Mutating a minibinder against a Treponema nucleotide pyrophosphohydrolase

The target is a nucleotide pyrophosphohydrolase from Treponema.

Target sequence: MKINELLQNLQLNWQEELQKDEWFFAKERDKINSSFTVEESFNAIMKVVFFIQSEANAYLCTELVDILYLLIRKSDTTEIPKDFVTNLQVLKKRLAKDMYSLNILKEIESYYRI

Starting minibinder: MTRAERLIELYSTLRQLRKRLRDLRYEIRKLAKNGADSGEDIAELERIEEEAAALEIIIAEVEAQ

In silico complex, binder last:
Amino acid sequence: MKINELLQNLQLNWQEELQKDEWFFAKERDKINSSFTVEESFNAIMKVVFFIQSEANAYLCTELVDILYLLIRKSDTTEIPKDFVTNLQVLKKRLAKDMYSLNILKEIESYYRI
Amino acid sequence: MTRAERLIELYSTLRQLRKRLRDLRYEIRKLAKNGADSGEDIAELERIEEEAAALEIIIAEVEAQ
């Protein structure tokens, strides 16, 4: 539930918050890093994957990919969440013109050895 | 690809570089507050600044067409 509240807040408020504070997303990642447990991070991975697939704003998708990779590293395991591999190809298609995100997806593949 | 479509892609790339610059400045500030070395991040910042400047030139050239 913690991740759902975070994603809803981003969806509703990210443009205003970023306008007020250029470091809004960096600070949000710091909050995740300091407050999510290993288990919470693992369980959040697929929720972020699905959220990216439904998000229309390209810049927010880029920031969500950063959050995705942070959660994967914070999960402290190379266990791949159920359905991640099949959804990864969908992400690559949605992010096809976003080289920043595609590079992060390559790092995720390396991490999971896929 | 139309000129407008190309400009949209170029501006999207520039926005992503500017995101990386903001994130690096944040990390450099955090390292400085903790008394830690930031030389690697400063070097990366300079590389991205050069890349963004080069992209701004390309955008200006496309806009002038």

All structures and binding outcomes here are computational predictions, and none has been measured.

Trial 1. Arg22Lys changes a binder arginine in helix 1 that rests against the target's Glu22, hydrogen-bonds to Tyr59 and shares a backbone hydrogen bond with Trp23. The variant is predicted to bind worse than the starting design, which remains the current lead. Lysine keeps the Glu22 and Trp23 contacts but loses the bond to Tyr59, suggesting that positive charge alone cannot replace arginine's reach and hydrogen bonding.

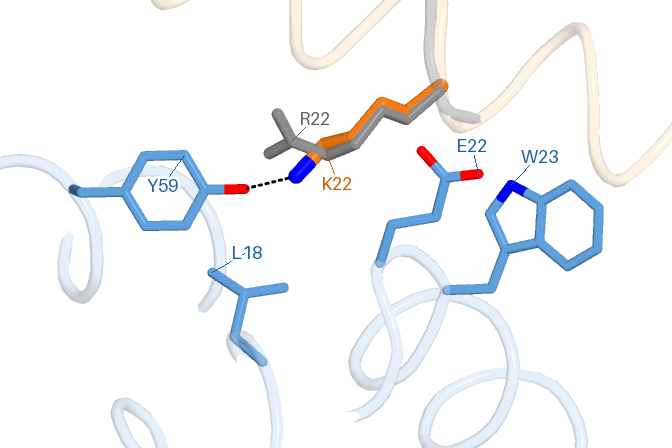
Arg22Lys, with the old side chain in gray, the new one in orange, and target residues Leu18, Glu22, Trp23 and Tyr59 in blue. Here and below, any dashes link polar atoms that lie close in one sampled model; the text counts only contacts that most of the models share.

Trial 2. Glu9Asp shortens an acidic side chain in helix 1 that forms a salt bridge with the target's Lys97. Affinity is expected to stay about the same, and the mutation is not kept. The aspartate has no stable partner in this model, so the bridge probably contributes little.

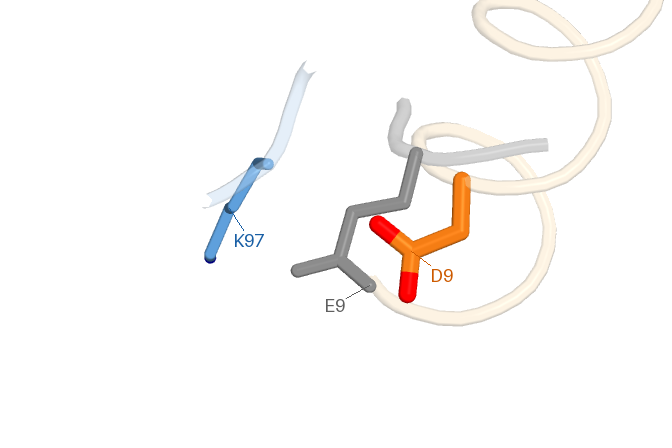
Glu9Asp beside the target's Lys97.

Trial 3. Glu9Arg reverses the charge of the same binder residue, the partner of the target's Lys97. By the model, the variant is about as likely to bind as the current lead, which stays in place. Two positive charges now sit close together at no apparent cost, perhaps because both side chains are flexible and screened by water.

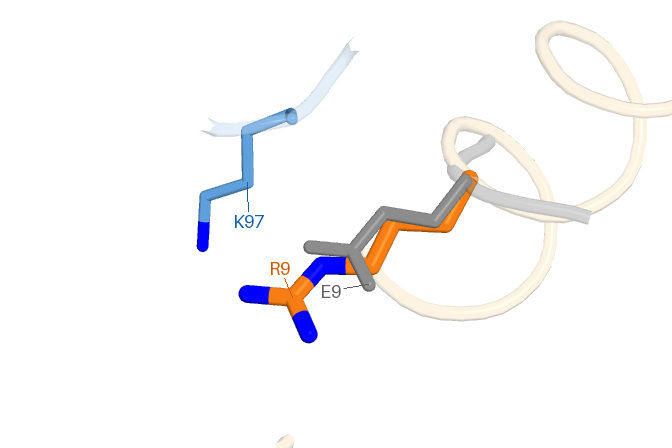
Glu9Arg and the target's Lys97.

Trial 4. Lys19Gln+Asp23His alters two charged residues in the middle of helix 1. The binder's Lys19 forms salt bridges with the target's Glu63 and Asp66 and lies against Tyr59, Thr62 and Tyr100, while its Asp23 pairs with the target's Arg29. The double mutation is expected to reduce affinity sharply. The model cannot place this variant reliably, so its contacts are unknown. Disruption of the interlocking charges is a plausible cause, though the two effects cannot be separated.

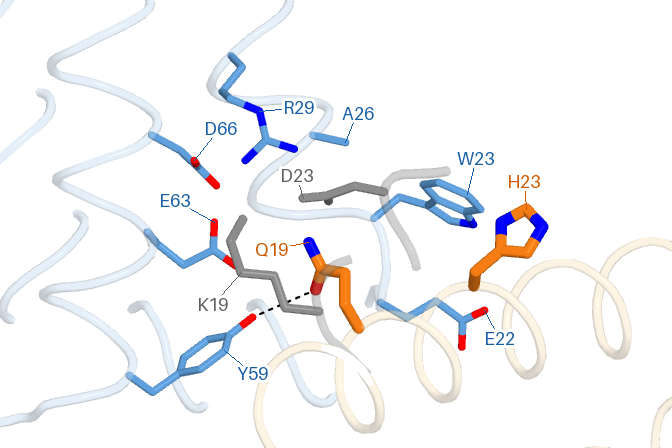
Lys19Gln+Asp23His among target residues including Arg29, Tyr59, Glu63 and Asp66.

Trial 5. Arg15Leu+Tyr26Ile puts two aliphatic side chains on helix 1. The binder's Arg15 leans on the target's Tyr59, and its Tyr26 nestles among the target's Trp23, Ala26, Lys27 and Asp30, hydrogen-bonding to the last. This variant is predicted to bind far worse. No trustworthy bound arrangement emerges. Isoleucine lacks tyrosine's broad ring and hydroxyl, which makes position 26 a reasonable suspect, but Arg15Leu may also contribute.

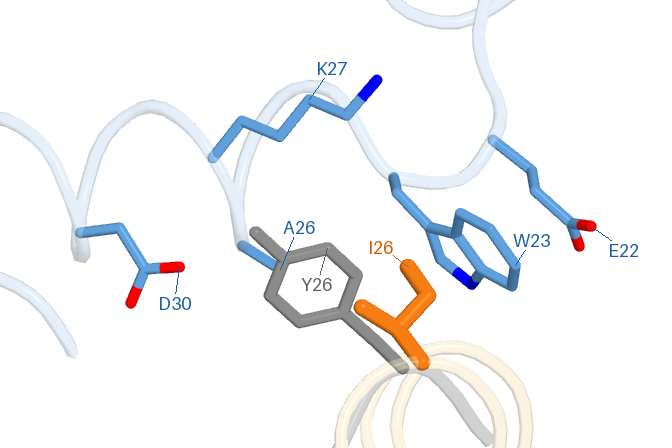
Tyr26Ile, overlaid on the earlier design's pose, with target residues Trp23, Ala26, Lys27 and Asp30.

Trial 6. Arg22Leu places a hydrophobic residue where the binder's arginine meets the target's Glu22, Trp23 and Tyr59. The mutation is predicted to destabilize the complex. Leucine retains the Glu22 contact and the backbone bond with Trp23, but the hydrogen bond to Tyr59 disappears, and the binder's Lys19 also loses touch with that ring. Both replacements at position 22 give up the same hydrogen bond, which supports the idea that it matters.

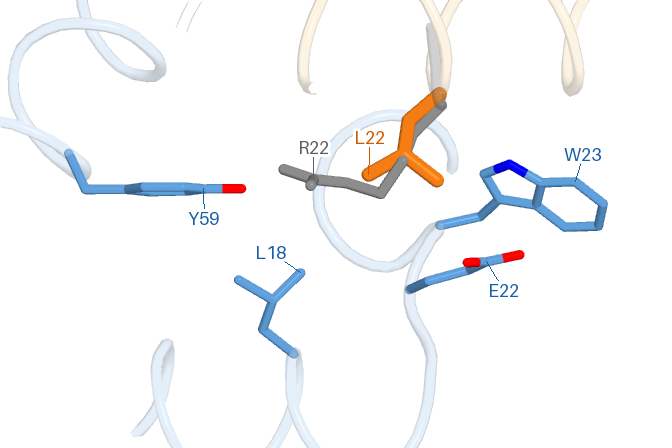
Arg22Leu with target residues Leu18, Glu22, Trp23 and Tyr59.

Trial 7. Tyr26Gln+Arg29Lys+Lys30Glu changes the far end of helix 1. Here the binder's Tyr26 spans the target patch from Trp23 to Asp30, its Arg29 touches Trp23, and its Lys30 forms a salt bridge with Asp30. The result is expected to be a much weaker binder. Its position on the target is uncertain, but removing an aromatic ring and pointing a negative charge toward Asp30 could both hurt.

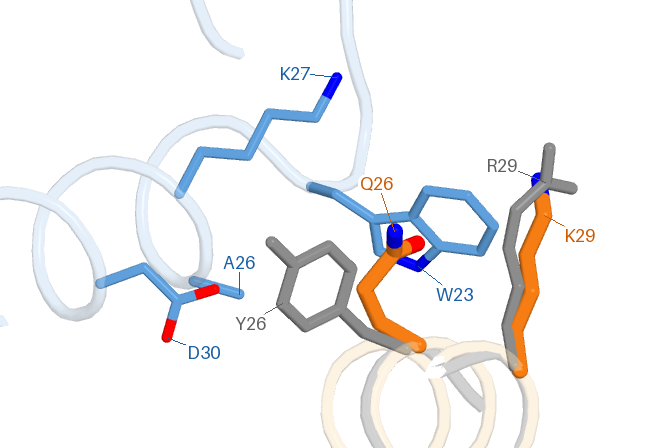
Tyr26Gln+Arg29Lys, superimposed on the earlier design's pose, near target residues Trp23, Ala26, Lys27 and Asp30.

Trial 8. Gln16Asn+Arg25Lys makes two conservative swaps in helix 1. The binder's Gln16 hydrogen-bonds to the target's Asp98 and contacts Tyr100, while its Arg25 only grazes the target's Trp23. Predicted binding is essentially unchanged, and neither mutation is kept. Asparagine reproduces both glutamine contacts, which may explain the tolerance, and lysine settles against Trp23 without evident benefit.

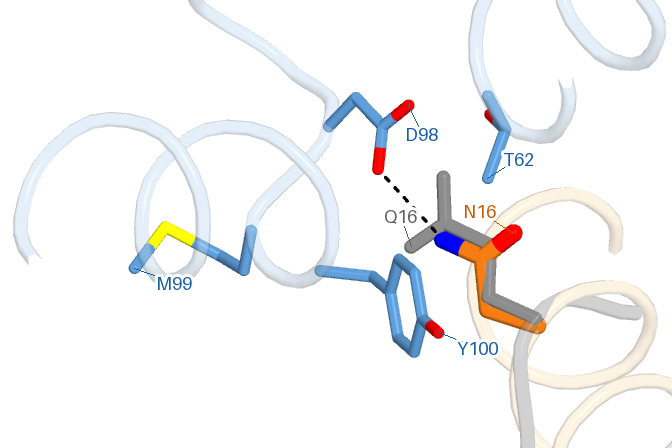
Gln16Asn with target residues Thr62, Asp98, Met99 and Tyr100.

Trial 9. Asp23Glu adds one methylene group to the binder aspartate that pairs with the target's Arg29 and sits near Asp66. A large loss of affinity is expected. The model finds no dependable binding mode even though the charge is preserved. Geometry therefore seems important, as a longer acid might miss the arginine or crowd Asp66.

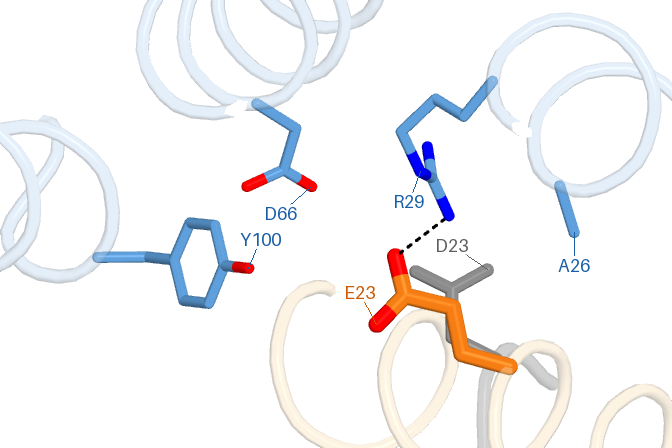
Asp23Glu with target residues Ala26, Arg29, Asp66 and Tyr100.

Trial 10. Arg15Ser+Asp23Glu trims the binder arginine lying on the target's Tyr59 and lengthens the acid paired with the target's Arg29. By the model, this variant is far less likely to bind. Its contacts cannot be read with confidence. Asp23Glu alone is enough for a large predicted loss, so the trial says little about serine at position 15.

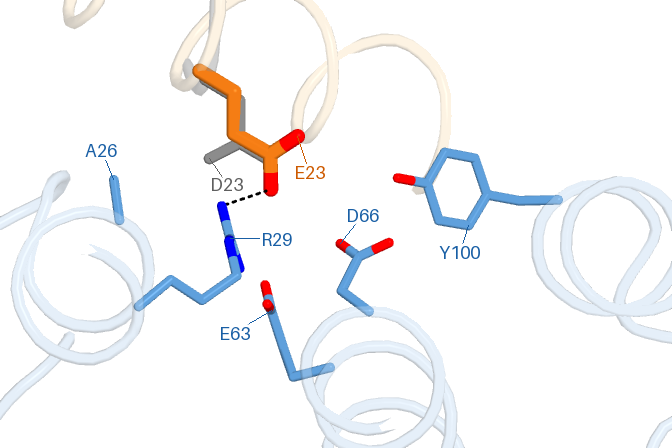
Asp23Glu in the double mutant, near target residues including Arg29, Glu63 and Asp66.

Trial 11. Asp23Asn keeps the size of the binder residue facing the target's Arg29 and Asp66 but removes its charge. The mutation is predicted to destabilize the complex severely, and again there is no convincing pose. Any relief from repulsion by Asp66 seems to be outweighed by losing the salt bridge. Together with trial 9, this suggests that the site needs both a short side chain and a negative charge.

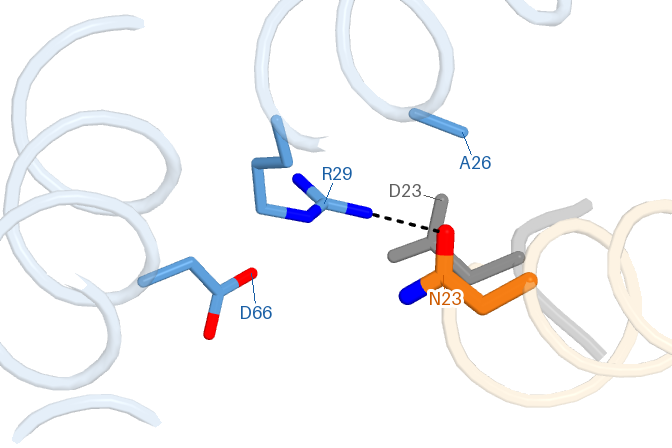
Asp23Asn with target residues Ala26, Arg29 and Asp66.

Trial 12. Ser12Phe puts a large aromatic ring on helix 1, in place of a serine that makes no lasting contact with the target. The mutation is expected to enhance affinity, and this variant becomes the current lead. Phenylalanine reaches the target's Ala58 and Asp98, probably burying surface that serine is too small to cover.

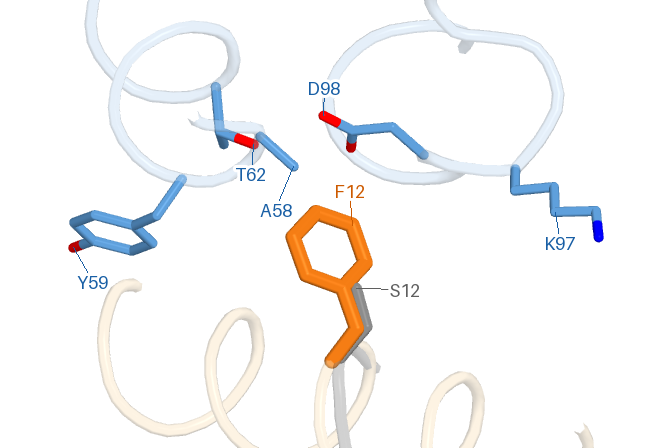
Ser12Phe with target residues Ala58, Tyr59, Thr62, Lys97 and Asp98.

Trial 13. Arg29Tyr+Arg47Glu changes the binder's Arg29, which lies against the target's Trp23, and its Arg47, a helix 2 residue with no consistent target contact. The variant is predicted to bind about as well as the current lead and is set aside. Tyrosine takes over the Trp23 contact, Glu47 stays unengaged, and the binder's Arg25 gains a salt bridge with the target's Glu22. An added contact need not bring a net gain.

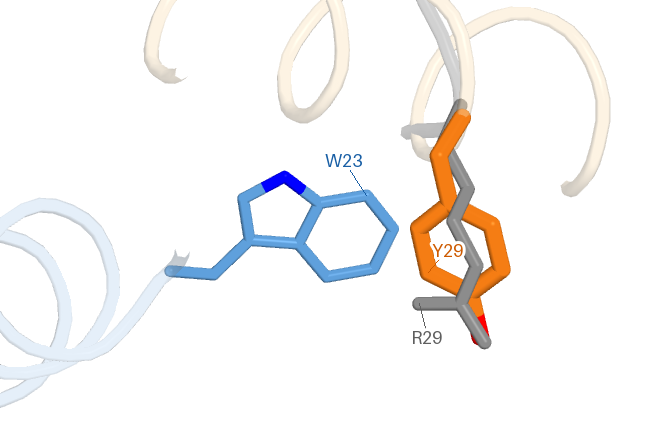
Arg29Tyr beside the target's Trp23.

Trial 14. Lys19Asn+Asp23Arg+Lys30Asn replaces three binder residues that form salt bridges: Lys19 with the target's Glu63 and Asp66, Asp23 with the target's Arg29, and Lys30 with the target's Asp30. Binding is predicted to be far worse. The model does not settle on a placement, plausibly because two charges are erased and the third now matches that of its former partner.

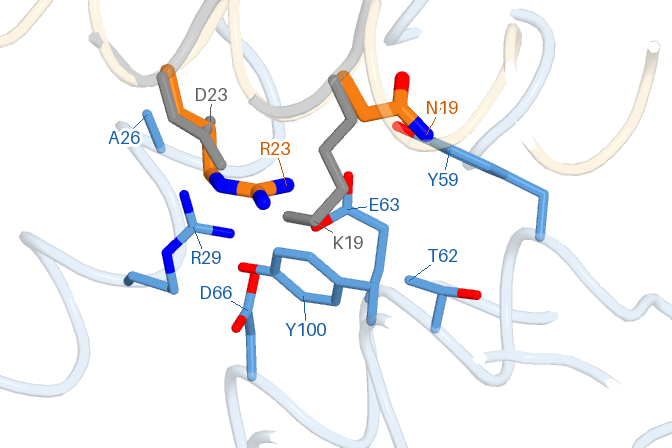
Lys19Asn+Asp23Arg, overlaid on the earlier design's pose, with target residues including Arg29, Glu63 and Asp66.

Trial 15. Phe12Val+Asp23Thr+Arg29Ala affects three sites along helix 1. The binder's Phe12 covers the target's Ala58 and Asp98, its Asp23 pairs with the target's Arg29, and its own Arg29 touches the target's Trp23. A much weaker binder is expected, with no reliable complex to inspect. Earlier trials make the loss of Asp23 a likely cause, although reduced packing at the other two sites could add to it.

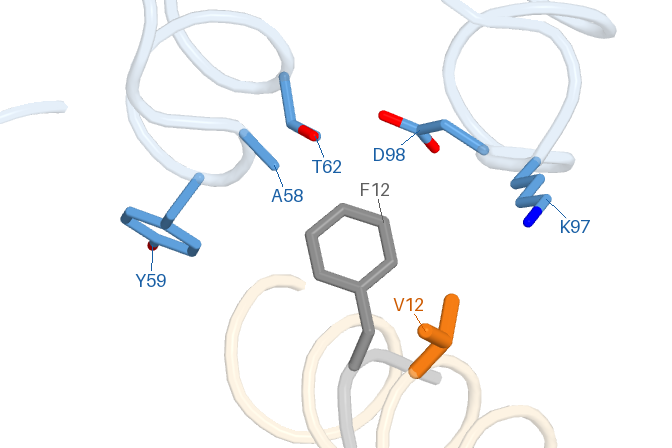
Phe12Val with target residues Ala58, Tyr59, Thr62, Lys97 and Asp98.

Trial 16. Glu9Asp+Arg29Lys preserves the charges of two binder residues that contact the target's Lys97 and Trp23, respectively. Expected affinity hardly moves, so the current lead stands. Lysine keeps the Trp23 contact, and this time Asp9 does bridge to Lys97. Since trial 2 gives a similar outcome without that bridge, it again looks dispensable.

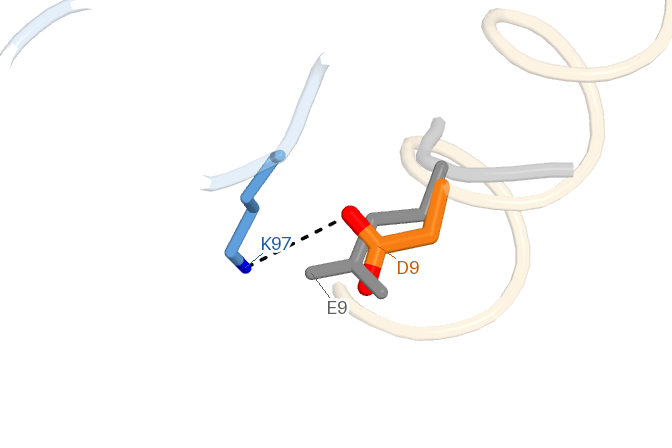
Glu9Asp in the double mutant, next to the target's Lys97.

Trial 17. Arg15Ala+Arg20Met+Arg29Tyr replaces three helix 1 arginines that rest on the target's Tyr59, Tyr100 and Trp23, respectively. The combination is predicted to stabilize the complex, and all three mutations join Ser12Phe in the current lead. Ala15 only brushes Tyr59, Met20 and Tyr29 keep their predecessors' partners, and the binder's Arg25 again bridges to the target's Glu22. Uncharged side chains may suit these aromatic surfaces because they are easier to strip of water. Trial 13 includes Arg29Tyr without a gain, which hints at the other two mutations, but none is tested alone.

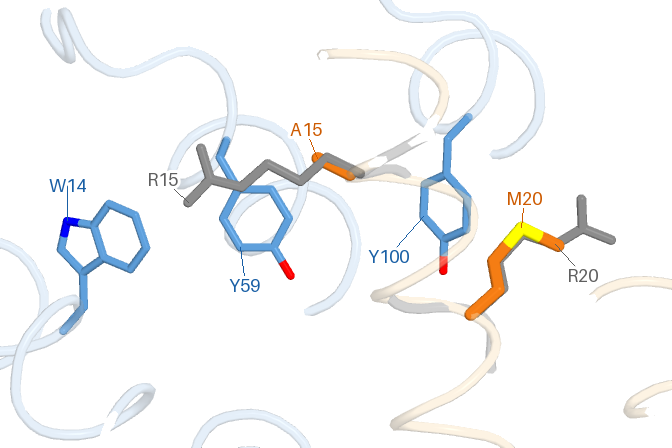
Arg15Ala+Arg20Met with target residues Trp14, Tyr59 and Tyr100.

Trial 18. Gln16Ile+Ala32Glu changes the binder glutamine that hydrogen-bonds to the target's Asp98 and touches Tyr100, along with an alanine near the end of helix 1 that has no regular target partner. The variant is predicted to bind better and becomes the current lead. Isoleucine gives up the hydrogen bond and fits against the target's Tyr59, Thr62 and Tyr100, while Glu32 makes no persistent contact. Broader hydrophobic packing is the likelier explanation, though an effect of Glu32 on charge or helix stability cannot be excluded.

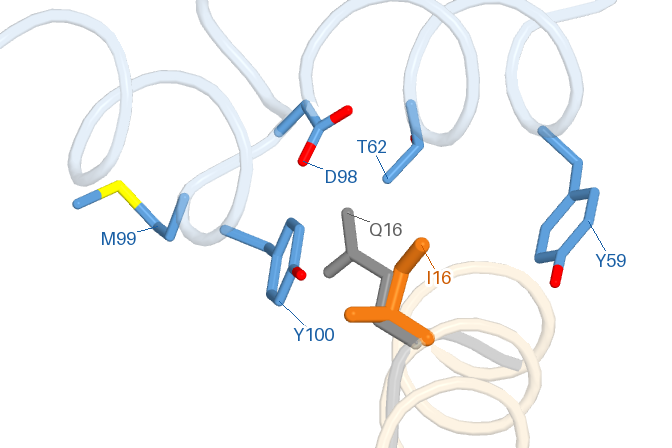
Gln16Ile with target residues Tyr59, Thr62, Asp98, Met99 and Tyr100.

The best design in the series is the trial 18 variant, which carries Ser12Phe+Arg15Ala+Gln16Ile+Arg20Met+Arg29Tyr+Ala32Glu. It is predicted to bind far better than the starting design, and its interface is modelled with confidence.

Final sequence: MTRAERLIELYFTLAILRKMLRDLRYEIYKLEKNGADSGEDIAELERIEEEAAALEIIIAEVEAQ

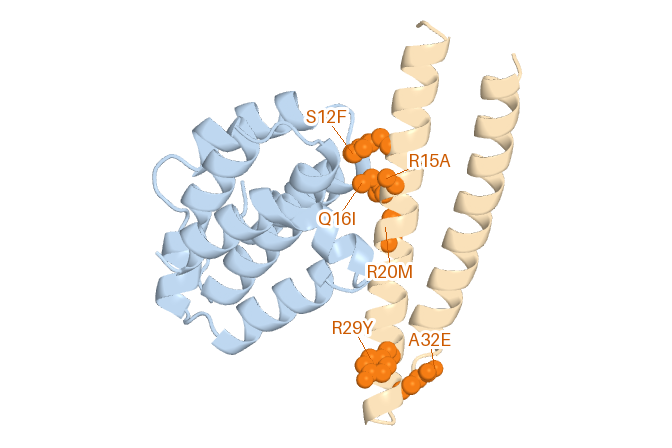
The whole final complex, with the target in pale blue, the binder in pale orange, and side chains that differ from the start as orange spheres.

For this target, the predictions favor a single helical face with a precisely matched charged center. Binder position 23 calls for aspartate opposite the target's Arg29, and position 22 for arginine, probably for its hydrogen bond to the target's Tyr59. Lys19, facing the target's Glu63 and Asp66, also looks worth keeping, as do Tyr26 on the target's Trp23 patch and Lys30 beside its Asp30. The evidence for those three comes only from combined mutations.

Around that center, the predictions favor hydrophobic packing: phenylalanine at binder position 12 against the target's Ala58 and Asp98, and probably isoleucine at 16 against Tyr59, Thr62 and Tyr100. The binder's Ala15, Met20 and Tyr29 are favored as a group, while position 9 tolerates either charge. The changes to avoid are lengthening or neutralizing Asp23, replacing Arg22 even with lysine, and combinations that remove Lys19 or Tyr26.